A nanobody on the strand edge of a DUF3301 protein

The surface covered by this nanobody was an exposed stretch of strand, with a helix beside it and a few loops nearby, mixing charged side chains with small hydrophobic patches. It belongs to a DUF3301 domain-containing protein from Gammaproteobacteria.

Target sequence: MSDLLWLATLGTGLWYWWDTVRTQEIAREAGKRACRQAEVQFLDDSVERKRQWFRRNSLGRIQLCRLYFFEFTSDGSQRYQGRVVMFGQSAREVELDAYRIPDEEP

Starting nanobody: QVQLVESGGGLVQAGDSLRLSCAASGRPIIFREMGWFRQAPGKERERVASINNFEDTTDYADSVKGRFTISRDNAKRTLYLQMNTLKPEDTAVYYCAAERADDSYYWGQGTQVTVSS

Numbering runs sequentially along each chain, with no antibody scheme. All structures and binding outcomes here were predicted from models, and none was measured.

At the start, the binder's CDR1 lay along the target strand, with P28, I30 and R32 hydrogen bonding backbone to backbone with target L96, V94 and R92. CDR2 sat between that strand and the helix, while CDR3 reached target F87 and R55. Each candidate made its changes on the best design so far.

1. The first candidate combined P28I in CDR1 with D103E in CDR3. P28 had rested on target L96, and D103 had formed salt bridges with target R55 and R92. The binder bearing both was predicted to far outperform the start, and both were carried forward. I28 kept the L96 contacts and also reached target Y99, while E103 traded the salt bridges for a hydrogen bond to target S58. Isoleucine suits strands and covers hydrophobic surface well, which may explain the gain, but neither change was tested alone.

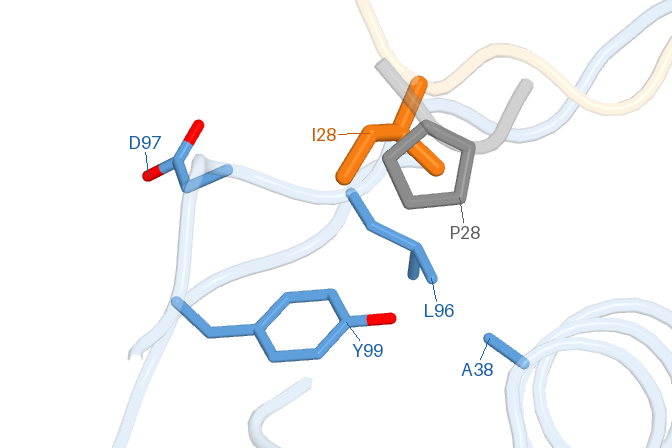
P28I near target L96 and Y99, with the old side chain gray, the new one orange and target residues blue. The close-ups each come from a single predicted structure, whose polar contacts are dashed; some don't hold up in repeat predictions, and the text doesn't count them.

2. R27N and I28L altered neighbors in CDR1. R27 had a salt bridge with target E95, and I28 lay against target L96 and Y99. The pair was likely a large setback for binding. No reliable pose emerged, so the loss of charge at 27 and the different branching at 28 both remained suspects.

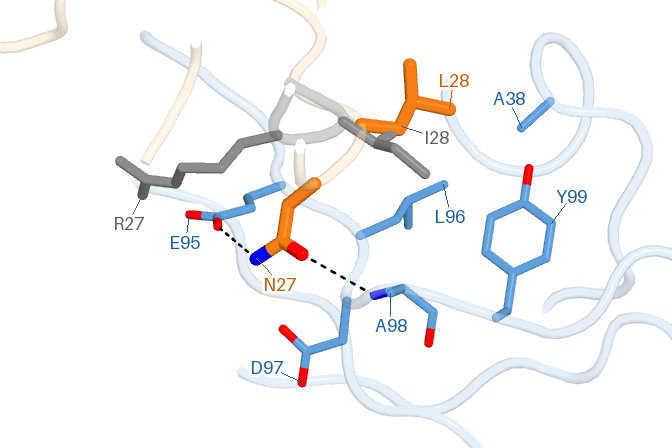
R27N and I28L beside target E95, L96 and Y99.

3. F54W enlarged a CDR2 residue that lay against target A91, R92, E93 and V94. Computed against the best design so far, it was negative for binding. W54 reached target A30 and R33 but left R92 and E93. CDR1 also slipped along the strand: R27 took over the backbone bond to target L96, and I28 left L96 and Y99 for E93. The larger ring probably could not fit without disturbing that alignment.

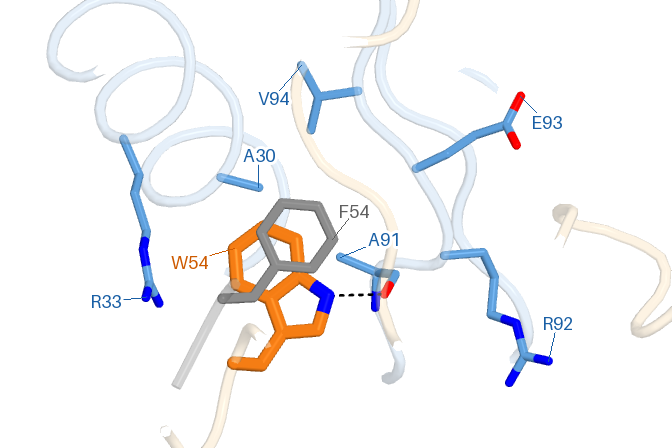
F54W among target A30, R33, A91 and V94.

4. F54E and D56A replaced that same phenylalanine and an aspartate that only grazed target R33 in this design. Predicted affinity was severely compromised. The binder shifted, E54 hydrogen bonded to target S90 and the A91 backbone, A56 found no stable partner, and CDR1 slipped again. A carboxylate is a poor substitute for a ring on nonpolar surface, though D56A may have contributed.

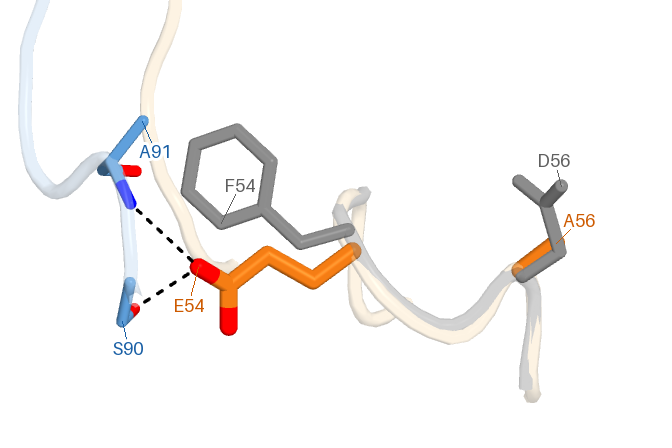
F54E and D56A with target S90 and A91, the old binder laid onto the new pose.

5. I28P restored the original proline at the contact with target L96 and Y99, while I29L replaced a side chain lying across target E93 and E95. This binder was predicted to fall far short of the best design so far, and it had no trustworthy pose. Both changes removed a beta-branched residue, a type that favors the extended backbone needed for strand pairing.

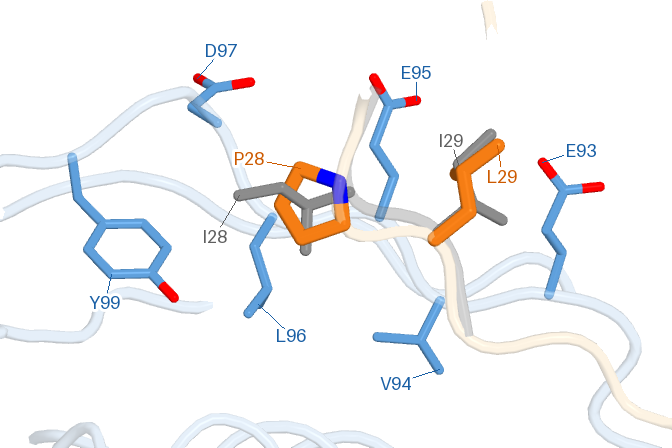
I28P and I29L along target E93 to Y99.

6. R27Y and I29A changed two binder residues that met target E95, one through charge and the other through packing. Together they were likely a major step backward. The model could not place the binder with confidence. Tyrosine cannot form the salt bridge and alanine covers little surface, so either could have been responsible.

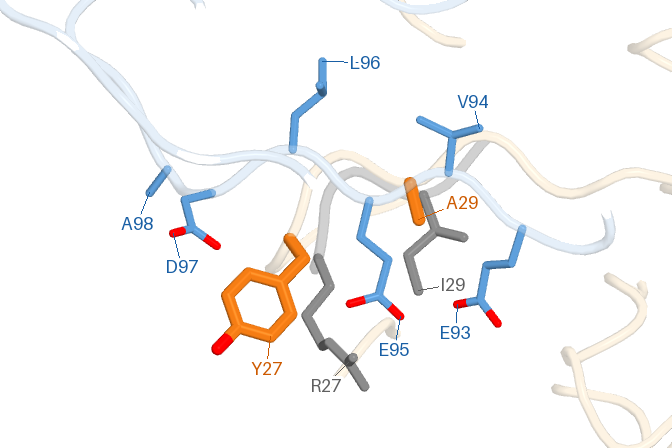
R27Y and I29A near target E93 and E95.

7. I29Q alone put a polar side chain where isoleucine had spanned target E93 and E95. The computed outcome was strongly negative for binding. Q29 hydrogen bonded to E93 and still touched E95, and binder E103 gained a salt bridge with target R92. Those bonds apparently could not replace isoleucine's fit against the carbon stems of the glutamates, or its preference for a strand.

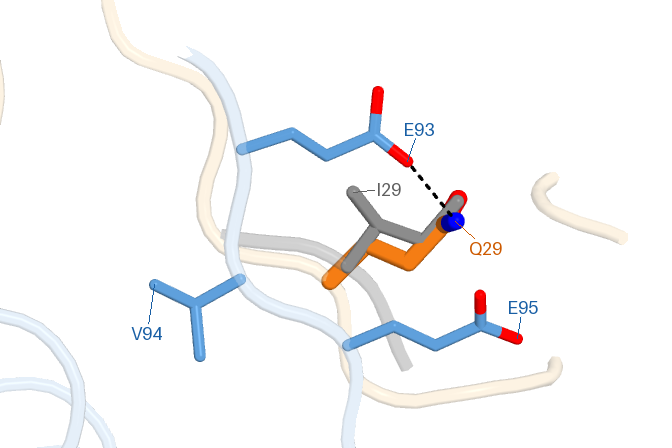
I29Q facing target E93, V94 and E95.

8. I28W and A101L added bulk in two places. I28 had covered target L96 and Y99, and A101 in CDR3 had touched target F87, R92 and E93. Predicted affinity was essentially unaltered, and neither change was kept. W28 held on to L96 and exchanged Y99 for target A38. L101 gained target V85 but lost R92 and the backbone bond to E93. Both sites seemed to have room for larger hydrophobic groups, although opposing effects could have canceled.

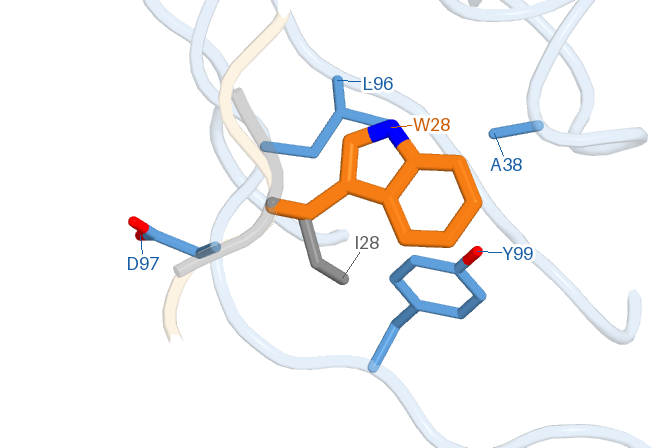
I28W near target A38, L96 and Y99.

9. R27H and R32L removed two CDR1 arginines. R27 had paired with target E95, while R32 lay against target R92 despite their like charges. The binder bearing these was predicted to do far worse than the best design so far. L32 kept the packing and backbone bond with R92, but H27 made no salt bridge, and CDR1 slipped, taking I28 off target L96 and Y99. Any relief from charge repulsion was apparently outweighed.

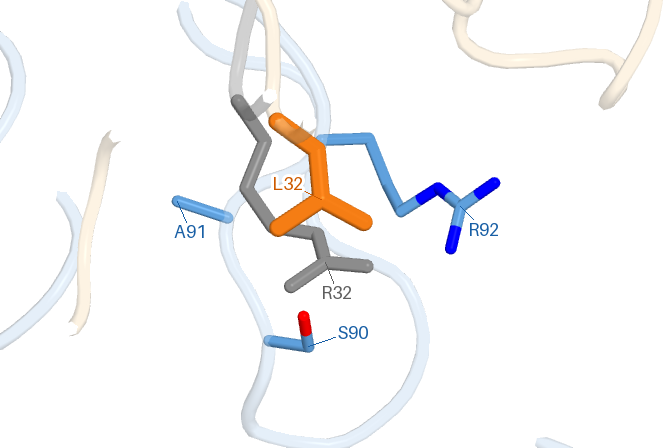
R32L beside target S90, A91 and R92.

10. I29H placed a polar ring at the isoleucine's contact with target E93 and E95. It was likely a serious setback. H29 hydrogen bonded to both glutamates, binder A101 lost its packing on E93, and binder R27 paired with target D97 while nearing the like-charged target R83. As with glutamine, offering the acids a hydrogen bond seemed less useful than a branched nonpolar side chain.

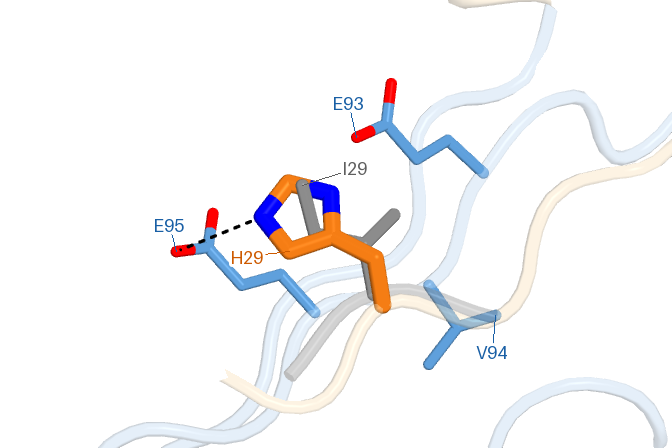
I29H facing target E93 and E95.

11. F54Y added a hydroxyl to the ring lying on target A91 through V94, and E99M removed a CDR3 salt bridge with target R92. The calculation came out heavily against the pair. The binder moved, Y54 only brushed target Q89, S90 and A91, M99 had no lasting contact, and CDR1 slipped. This fitted a site closely matched to phenylalanine, but the lost charge could also have mattered.

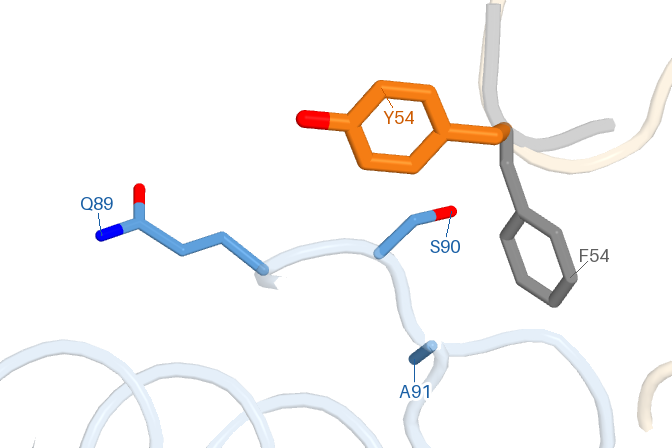
F54Y with target Q89, S90 and A91, the old binder laid onto the new pose.

12. N53E changed a CDR2 residue in light contact with target R33 and Q37, and E103W replaced the hydrogen bond partner of target S58. Predicted affinity dropped sharply, and no dependable pose was found. Tryptophan may have been unsuited to the polar surroundings of target R55 and R92, but its effect could not be separated from that of N53E.

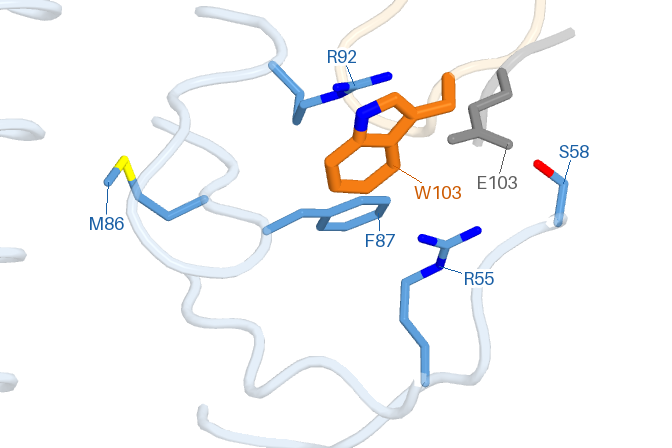
E103W near target R55, S58 and R92, the variant laid onto the earlier design's pose.

13. E55D shortened a CDR2 residue with no consistent target contact, and A101P replaced the alanine on target F87, R92 and E93. This binder was predicted to outperform the best design so far, and both changes were kept. D55 still had no regular partner. P101 added target V85, its backbone bond moved from E93 to R92, and binder E103 gained a salt bridge with R92. Proline plausibly filled the patch while stiffening CDR3, though an indirect effect of D55 remained possible.

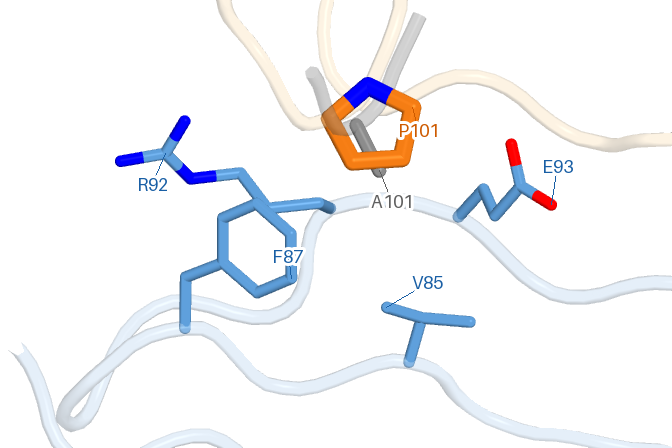
A101P against target V85, F87, R92 and E93.

14. I29N and F31W changed the isoleucine on target E93 and E95 and a CDR1 phenylalanine that only skimmed target R92 and E93. The combination was likely a large loss for binding, and it gave no credible pose. The earlier polar substitutions made N29 a reasonable suspect, without clearing W31.

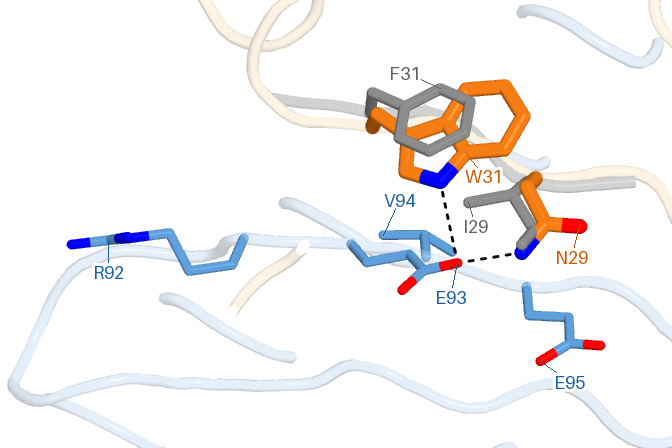
I29N and F31W along target R92 to E95.

15. N53Q lengthened a residue whose backbone now bonded to target Q37, and P101D replaced the proline on target V85, F87, R92 and E93. The computed effect on binding was negative. The backbone bond at 53 moved to target R33. D101 formed a salt bridge with target R55 but gave up the packing, and CDR1 slipped. The new charge pair probably did not repay the lost hydrophobic contact, though Q53 may have shared the blame.

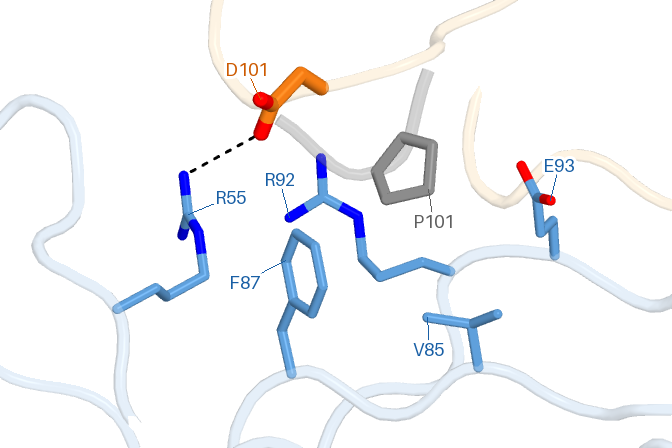
P101D near target R55, V85 and F87.

16. I29D put an acid at the contact with target E93 and E95, and E99R reversed the charge of a binder residue that by now had no persistent contact. Expected affinity was badly compromised, and the pose was too uncertain to read. Repulsion was plausible at both sites, since D29 would face glutamates and R99 could lie near target R92.

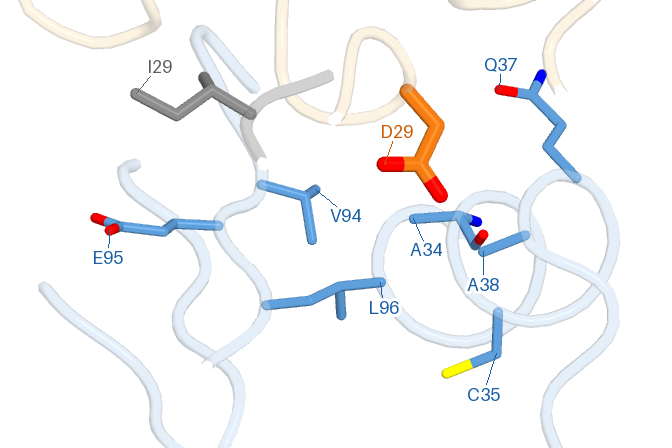
I29D near target V94, E95 and L96, the variant laid onto the earlier design's pose.

17. R27Y and F31W were tried together, replacing the arginine paired with target E95 and the phenylalanine at the fringe of target R92 and E93. The resulting binder was predicted to trail the best design so far by a wide margin. Without a reliable pose, and with neither change ever tested alone, the cause stayed unresolved.

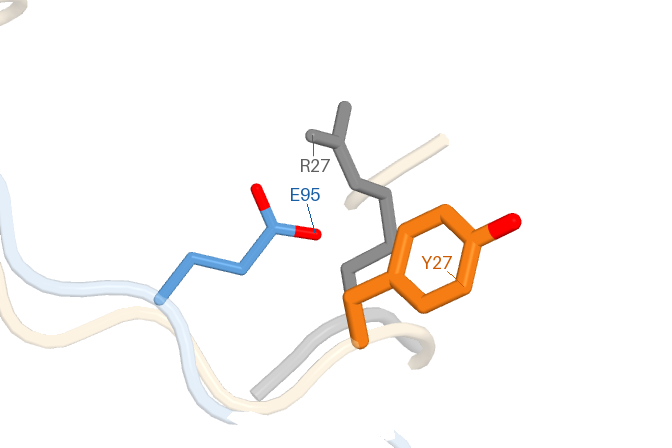
R27Y beside target E95.

18. N53L made a nonpolar residue of the asparagine whose backbone bonded to target Q37. It was likely a major setback. L53 kept that bond, and the only contact lost was the salt bridge from binder E103 to target R92. The contacts did not really explain so large a drop, but asparagine may have helped shape CDR2.

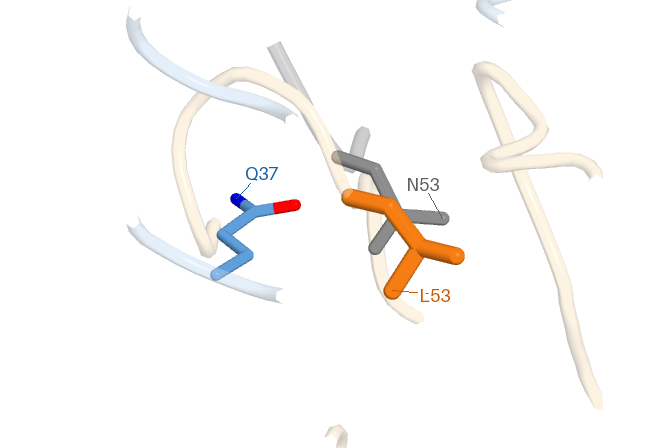
N53L beside target Q37.

19. F31P replaced the ring that lightly touched target R92 and E93. Computed against the best design so far, it was positive for binding and was kept. P31 made equally little contact, while binder R32 gained a hydrogen bond to target S90 and E103 lost its bond to target S58. Proline may have held CDR1 in a shape suited to the strand.

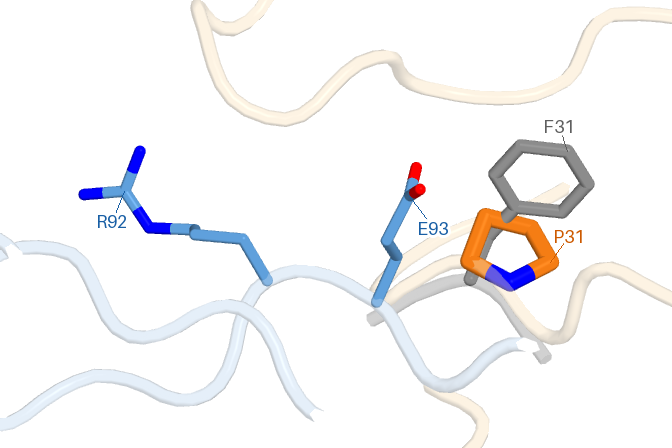
F31P beside target R92 and E93.

The best design overall carried P28I, F31P, E55D, A101P and D103E. It had a confidently modeled interface and was predicted to bind far better than the start.

Final sequence: QVQLVESGGGLVQAGDSLRLSCAASGRIIIPREMGWFRQAPGKERERVASINNFDDTTDYADSVKGRFTISRDNAKRTLYLQMNTLKPEDTAVYYCAAERPDESYYWGQGTQVTVSS

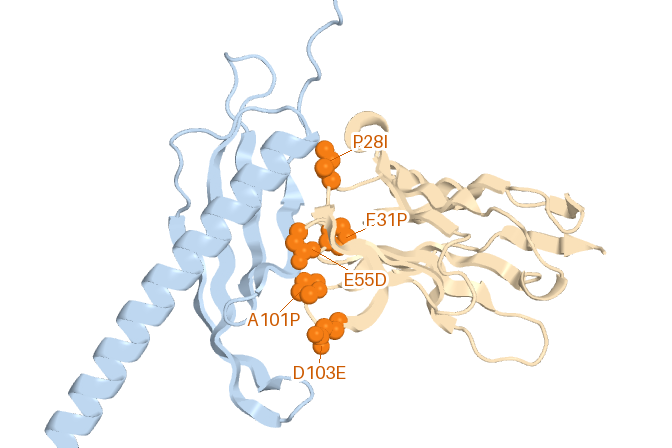
The final complex, with the target pale blue, the binder pale orange and side chains that differ from the start as orange spheres.

For this target, the predictions favored a CDR1 paired with the exposed strand, with binder positions 28, 30 and 32 bonded to the backbone of target L96, V94 and R92. They favored arginine at 27 for target E95, a hydrophobic residue at 28 for L96 and Y99, and isoleucine at 29 across E93 and E95. I30, which also touched target A34, was never varied. Beyond CDR1, they favored phenylalanine at 54 against target A91 to V94, asparagine at 53 beside the helix, and a nonpolar residue at 101 on target V85 and F87. Proline suited both 31 and 101, possibly by restraining the loops.

The predictions argued against polar residues at 29, a larger ring at 54 and leucine at 53. Less certainly, because these changes came in pairs, they disfavored losing R27 or putting an acid at 54 or 101. Every modeled pose in which I28 slid off target L96 went with weaker predicted binding, even where new hydrogen bonds or salt bridges appeared.